An arginine projected from a helix of the target, a polyketide cyclase from Actinomycetota, and a nanobody's binding loops gathered around it. All structures and binding effects here were computed estimates that would need experimental confirmation.

Target sequence: MRTLASVTRESSASPSAFYARWVDHDSWREWSPDTEWARVEGEVRRGARGILKPVGGPRTAFEISELEPDRVYTDVSRMPGARLTFRHEVEPTPGGSRLTVLVTLEGPLSWLWARTAFAGFERSVPADLDRLVALVEAVHAR

Starting nanobody: DVQLQASGGGSVQAGGSLRLSCVASQNVSSLDVIGWYRQVPGSQRERVALIFKDRIGYAGSVEGRFTISRDNAKNSIYLQMNNLKPEDSAVYYCRAISNGSYWGQGTQVTVSS

Predicted structure:
Amino acid sequence: MRTLASVTRESSASPSAFYARWVDHDSWREWSPDTEWARVEGEVRRGARGILKPVGGPRTAFEISELEPDRVYTDVSRMPGARLTFRHEVEPTPGGSRLTVLVTLEGPLSWLWARTAFAGFERSVPADLDRLVALVEAVHAR
Amino acid sequence: DVQLQASGGGSVQAGGSLRLSCVASQNVSSLDVIGWYRQVPGSQRERVALIFKDRIGYAGSVEGRFTISRDNAKNSIYLQMNNLKPEDSAVYYCRAISNGSYWGQGTQVTVSS
Repeated sequence: MRTLASVTRESSASPSAFYARWVDHDSWREWSPDTEWARVEGEVRRGARGILKPVGGPRTAFEISELEPDRVYTDVSRMPGARLTFRHEVEPTPGGSRLTVLVTLEGPLSWLWARTAFAGFERSVPADLDRLVALVEAVHAR
Repeated sequence: DVQLQASGGGSVQAGGSLRLSCVASQNVSSLDVIGWYRQVPGSQRERVALIFKDRIGYAGSVEGRFTISRDNAKNSIYLQMNNLKPEDSAVYYCRAISNGSYWGQGTQVTVSS
């Protein structure tokens, strides 16, 4: 297993505001510019399946592997020889929220994916989290 | 990488005005997020104002008194601060987010009663 990114941020916004964005797949392109679109078939629930279309890449199937309202959202994407896991966690703090995003890669070809398609995640994943925090704070600071 | 150069801090009496400026090393129109944060000693940086694409958000404590703006031709962002209060005293930082998160150096604002 390889860790591609591990990032923690704090925000004045509530945990529910972040969770609402994670389960609203249509909104992902607002804060993740590398995402053209994402959608889930049927209800958003643990075990739900979806398709993510990255900018400049093929459609990728994913599954929601962990889902705890206002706390945890995890998706797992499958590709040839590897699985990519994004674990999103938010916990309450006296000032609002603490967010953690952990991106891991496993499988026999994970070394190849880490050097190619996912080589930039150590920079782009923190930037995506910073955009999400900025978006939520802009909407909820009114 | 984006380099940010902030200026315009100073000392004023309560009720006064200041305008902060921040010059970016690349086109501000290409930045996803631009904004101003402030920090008093012993506290975390707090958001003052930001532009997220076409949205502008203000901290509740400054709404109606502060205005964030940008000038794409000069690659600059501004914070117009009116009706300043002693509690606005802090070090102010500009920030940009693109392929990473970038901060300018701080500029001190001091408001005396």

Numbering ran sequentially along each chain, without an antibody scheme. The arginine, Arg131, formed a salt bridge with the binder's Asp32 and also met its Phe52, Ile97 and Ser98. Further along the target helix lay nonpolar Ala134, Leu135, Ala138 and Val139. Each round altered the parent sequence, the best design up to that point.

## Round 1

The binder received Leu50 to Val, Phe52 to Trp, Gly57 to Trp and Asn99 to Gln. Leu50 had rested on the target's Ala134 and Ala138, and Phe52 on Arg131, Ala134 and Leu135. Gly57 had grazed Ala138, and Asn99 had brushed Arg123, Ala127 and Arg131.

Predicted engagement with the target faded sharply, and the parent stayed. No reliable pose emerged. The added tryptophans may have crowded the helix, though no substitution could be blamed individually.

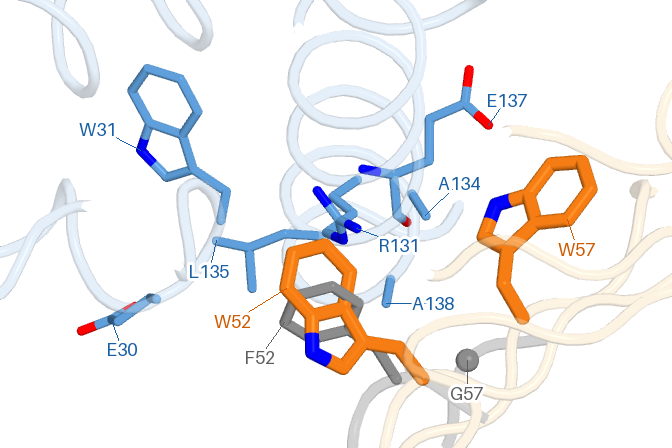
Phe52 to Trp and Gly57 to Trp near the target's Arg131, Ala134 and Ala138, with old side chains gray, new ones orange and target residues blue. Each close-up shows one of several predicted models, with close polar atoms joined by dashes; the text counts only contacts that most of the models share.

## Round 2

Asp54 to Thr changed a CDR2 residue that had no consistent contact with the target.

Applied to the parent sequence, it favored predicted binding and was kept. Thr54 made no lasting contact either, so the contacts did not explain the gain.

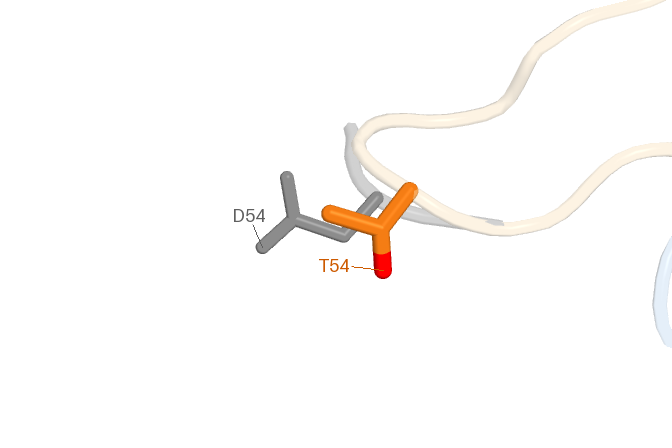
Asp54 to Thr, with no target residue close enough to draw.

## Round 3

Arg55 to Ile in CDR2 came with Asn99 to Asp in CDR3. Arg55 had leaned on the target's Val139, while Asn99 had only skimmed Arg123, Ala127 and Arg131.

The model suggested that the pair enhanced recognition of the target, and both were carried forward. Ile55 packed against Ala138 as well as Val139, and Asp99 formed a salt bridge with Arg123. A branched hydrocarbon plausibly suited the nonpolar patch, and a carboxylate the arginine, but their contributions were not separated.

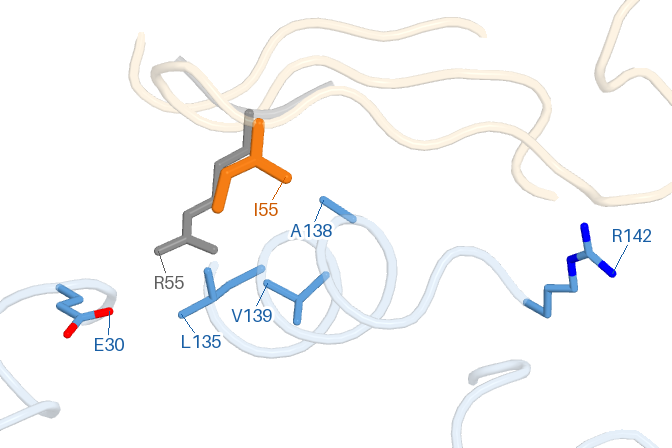
Arg55 to Ile beside the target's Leu135, Ala138, Val139 and Arg142.

## Round 4

Tyr58 to Lys was paired with Arg95 to Gly. Tyr58 had just reached the target's Ala141, whereas Arg95 had lain against Asp130 in a salt bridge.

This binder was a much weaker predicted hit than the parent and was dropped. It could not be placed reliably. Glycine has no side chain to pair with Asp130, making the lost bridge a likely cause, although Lys58 may have contributed.

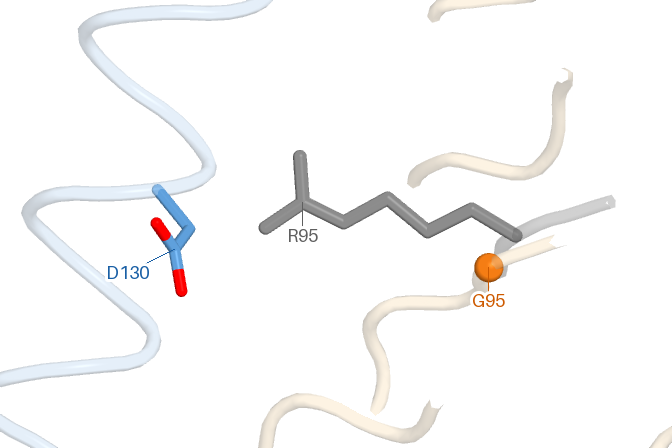
Arg95 to Gly opposite the target's Asp130.

## Round 5

The substitutions were Ile55 to Met and Ser98 to Thr. Ile55 had covered the target's Ala138 and Val139, and the backbone of Ser98 had hydrogen-bonded to Arg131.

Introducing them lowered predicted affinity, and neither was retained. Both new residues preserved those contacts, but the binder's Leu50 lost its packing against Ala138. The longer, more flexible methionine may have disturbed its neighbor, though an effect of Thr98 could not be excluded.

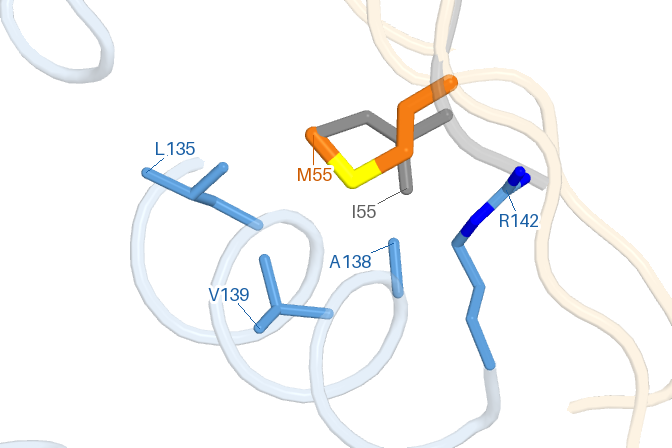
Ile55 to Met near the target's Leu135, Ala138, Val139 and Arg142.

## Round 6

Gly57 to Phe put an aromatic ring where the binder had only grazed the target's Ala138.

Modelled engagement fell steeply, leaving the parent in place. No dependable pose was found. This substitution stood alone, suggesting that the position lacked room for a large side chain or needed glycine's backbone freedom. Either would also fit the Trp57 variant of round 1.

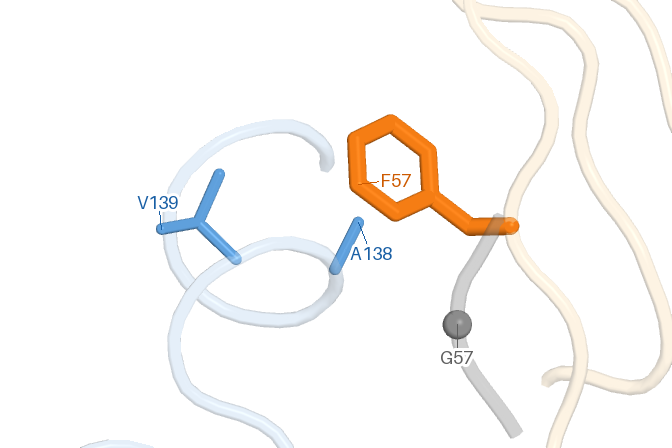
Gly57 to Phe beside the target's Ala138 and Val139.

## Round 7

Lys53 to Tyr replaced a CDR2 residue that had hydrogen-bonded to the backbone of the target's Glu30.

In the parent sequence, it strongly disfavored predicted binding and was discarded. Tyr53 made only glancing contact with Glu30, and the hydrogen bond was gone. Lysine's flexible chain and charged amine probably reached that backbone in a way a rigid phenol could not.

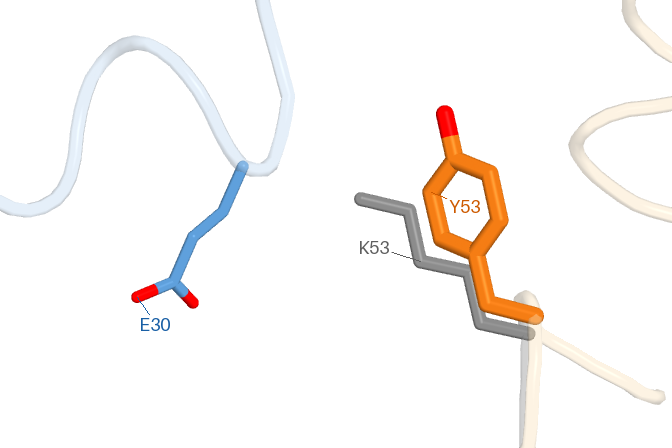
Lys53 to Tyr next to the target's Glu30.

## Round 8

Val33 to Tyr in CDR1 accompanied Gly100 to Glu in CDR3. Val33 had sat against the target's Ala134, and Gly100 had lightly touched Arg123 and Ala127.

The model indicated that the pair severely hindered recognition, so the parent stood. The complex had no convincing arrangement. Tyrosine may have been too large for the space against Ala134, but it was not tested alone.

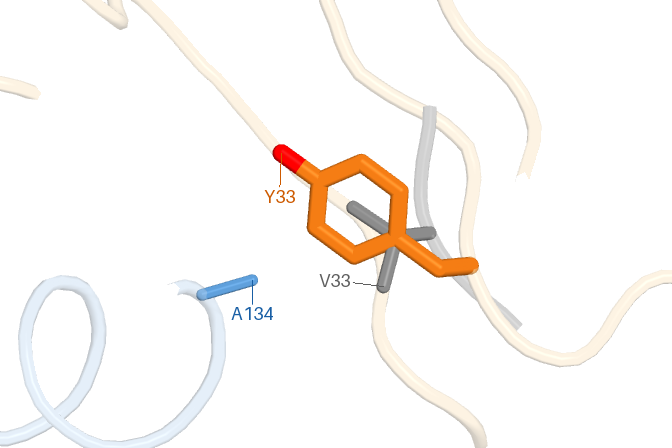
Val33 to Tyr facing the target's Ala134.

## Round 9

Leu50 to Val returned, now with Phe52 to Tyr. Leu50 had spanned the target's Ala134 and Ala138, and Phe52 had lain on Arg131, Ala134 and Leu135.

The resulting binder was a weaker predicted hit and was set aside. Tyr52 kept the ring's packing and added a hydrogen bond to the backbone of Glu30, while Val50 made no stable contact. Valine was probably too short to reach the alanines, although the new hydroxyl may have carried its own cost.

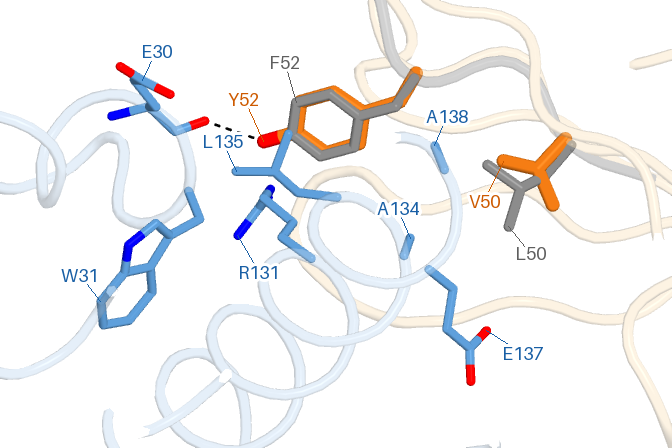
Phe52 to Tyr and Leu50 to Val near the target's Glu30, Arg131, Ala134, Leu135 and Ala138.

## Round 10

Lys53 to Asn and Asp99 to Gln replaced the binder's hydrogen-bond partner for the target's Glu30 backbone and its salt-bridge partner for Arg123.

Together they reduced computed affinity, and the parent was kept. Asn53 had no regular contact, and Gln99 merely brushed Arg123, Ala127 and Arg131. Asparagine presumably lacked the reach, and glutamine the charge, to maintain the earlier interactions.

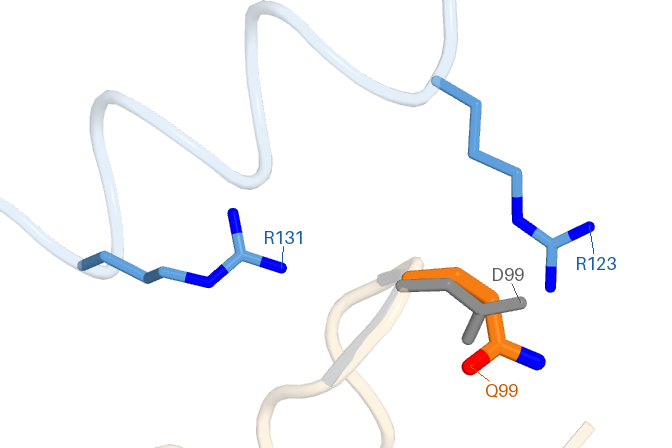
Asp99 to Gln near the target's Arg123 and Arg131.

## Round 11

Phe52 to Tyr was combined with Asp99 to Glu. Phe52 had packed against the target's Arg131, Ala134 and Leu135, and Asp99 had paired with Arg123.

Predicted engagement faded greatly, and the variant was dropped. It yielded no trustworthy pose. Tyr52 had been accommodated in round 9, which cast some suspicion on the longer Glu99 or on the combination. Preserving ring and charge was apparently not enough.

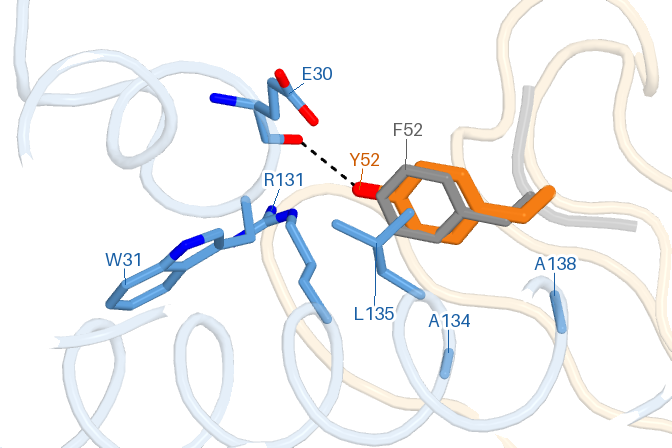
Phe52 to Tyr among the target's Glu30, Trp31, Arg131, Ala134 and Leu135.

## Round 12

The binder received Leu31 to Phe, Tyr58 to Thr, Ser98 to Gln and Gly100 to Glu. Leu31 had made no sustained contact, and Tyr58 had skimmed the target's Ala141. Ser98 had bonded to Arg131 through its own backbone, and Gly100 had grazed Arg123 and Ala127.

Applied together, the substitutions favored predicted binding and became the new parent sequence. Phe31 still had no steady partner, Thr58 skimmed Ala141, Gln98 kept the backbone bond, and Glu100 grazed only Ala127. The binder's Tyr102 lost its hydrogen bond to Arg123, and Asp99 no longer bridged to that arginine. These contacts did not account for the improvement. The presence of Glu100 here did make Tyr33 the likelier cause of the loss in round 8.

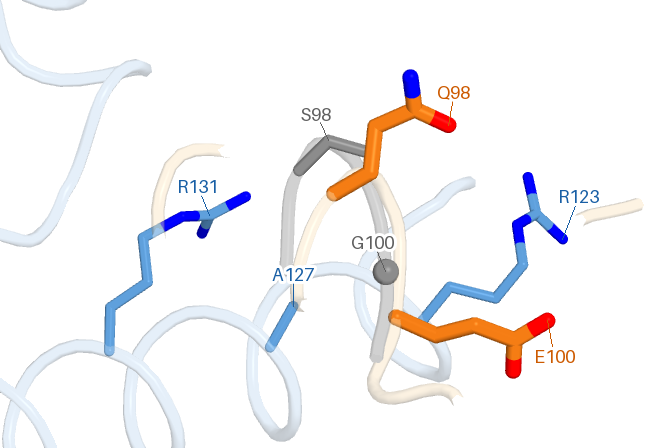
Ser98 to Gln and Gly100 to Glu near the target's Arg123, Ala127 and Arg131.

## Round 13

The changes were Ile55 to Met, Gly57 to Met, Asp99 to Glu and Glu100 to Tyr. Ile55 had rested on the target's Ala138, which Gly57 grazed. Asp99 had brushed Arg123 and Ala127, and Glu100 only Ala127.

The model suggested that recognition was badly hindered, and none was adopted. No credible pose resulted. Bulk at position 57 again accompanied a large loss, but Met55 and Glu99 had also appeared in poorer variants, so the cause remained unresolved.

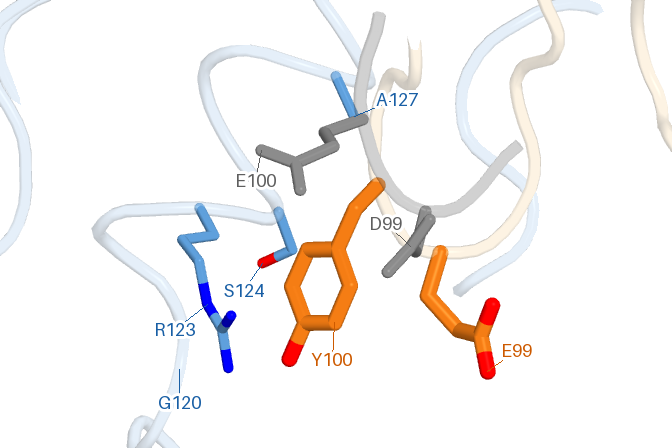
Glu100 to Tyr and Asp99 to Glu near the target's Arg123, Ser124 and Ala127.

## Round 14

Val33 to Asn, Leu50 to Asn, Phe52 to Trp and Thr58 to Ser were made together. Val33, Leu50 and Phe52 had all met the target's Ala134. Leu50 also reached Ala138, and Phe52 contacted Glu30, Trp31, Arg131 and Leu135. Thr58 had skimmed Ala141.

This binder was a far weaker predicted hit, and the parent remained. Its placement was uncertain. Polar amides probably suited the alanine surface poorly, and tryptophan may have overfilled the space occupied by phenylalanine.

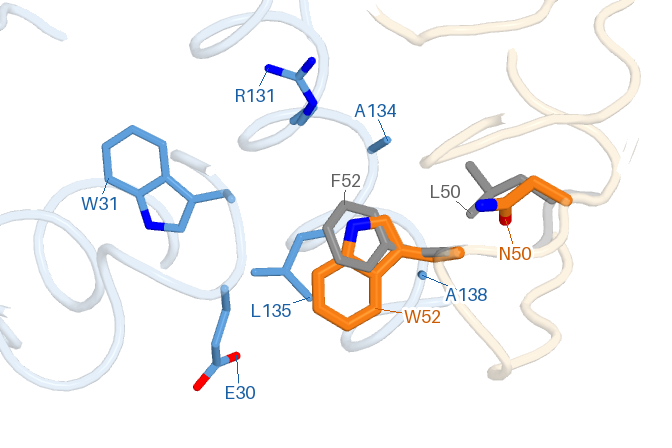
Phe52 to Trp and Leu50 to Asn, overlaid on the parent's pose, near the target's Trp31, Arg131, Ala134 and Ala138.

## Round 15

Asp32 to Glu came with Leu50 to Gly, Ile55 to Val and Ile56 to Leu. Asp32 had lain against the target's Arg131 in a salt bridge. Leu50 had covered Ala134 and Ala138, and Ala138 was also packed by Ile55 and grazed by Ile56.

Introducing the set greatly lowered predicted affinity, and it was rejected. No well-defined pose remained. Shrinking positions 50 and 55 likely removed nonpolar packing, and the longer Glu32 may have misaligned the salt bridge, but these effects were not isolated.

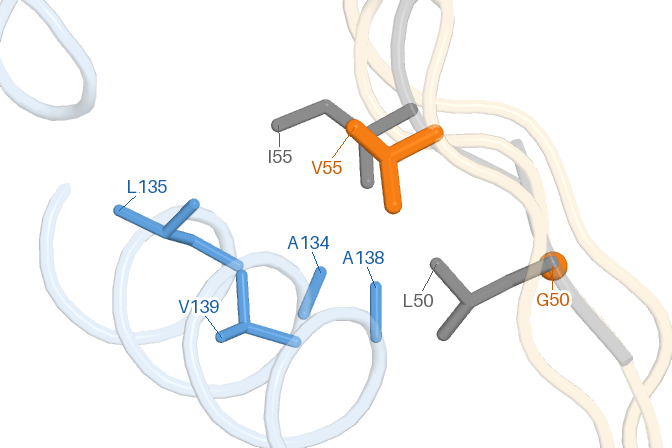
Ile55 to Val and Leu50 to Gly against the target's Ala134, Leu135, Ala138 and Val139.

## The final design

The best design came from round 12. It carried Leu31 to Phe, Asp54 to Thr, Arg55 to Ile, Tyr58 to Thr, Ser98 to Gln, Asn99 to Asp and Gly100 to Glu. Its predicted binding was far better than that of the starting nanobody, with moderate confidence in the modelled interface.

Final sequence: DVQLQASGGGSVQAGGSLRLSCVASQNVSSFDVIGWYRQVPGSQRERVALIFKTIIGTAGSVEGRFTISRDNAKNSIYLQMNNLKPEDSAVYYCRAIQDESYWGQGTQVTVSS

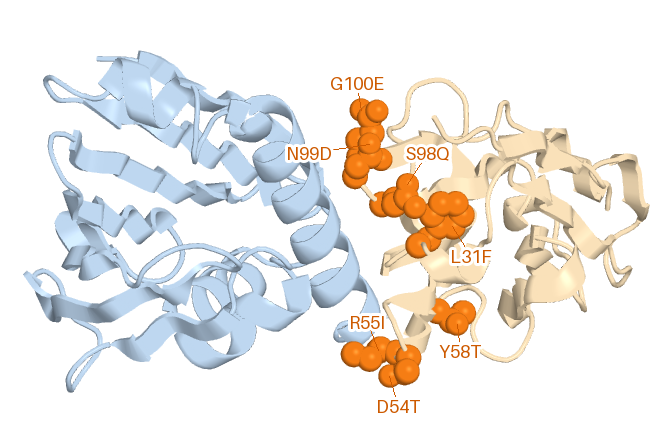
The whole final complex, with the target pale blue, the binder pale orange and side chains that differ from the start as orange spheres.

## What the predictions favored

Against the target's nonpolar helix face, the predictions favored hydrophobic side chains of fitting size: Val33 on Ala134, Leu50 across Ala134 and Ala138, Ile55 on Ala138, and Phe52 between that helix and Glu30 and Trp31. Charged binder residues flanked this core, with Asp32 pairing with Arg131, Arg95 with Asp130, and Lys53 reaching the Glu30 backbone. Ile97 packed against the target's Asp130 and Arg131, while position 98 held Arg131 through its backbone whether it was Ser, Thr or Gln. Threonine was preferred over aspartate at binder position 54 for reasons the contacts left open. Asp99 fared better than Gln or Glu in the combinations tried, although its salt bridge did not persist.

The clearest changes to avoid, each tested alone, were aromatic rings at the binder's Gly57 and Lys53. On evidence from combined substitutions only, the predictions also argued against shortening Leu50 or making it polar, enlarging Phe52, replacing Val33 or Ile55, and disturbing the salt bridges of Asp32 and Arg95.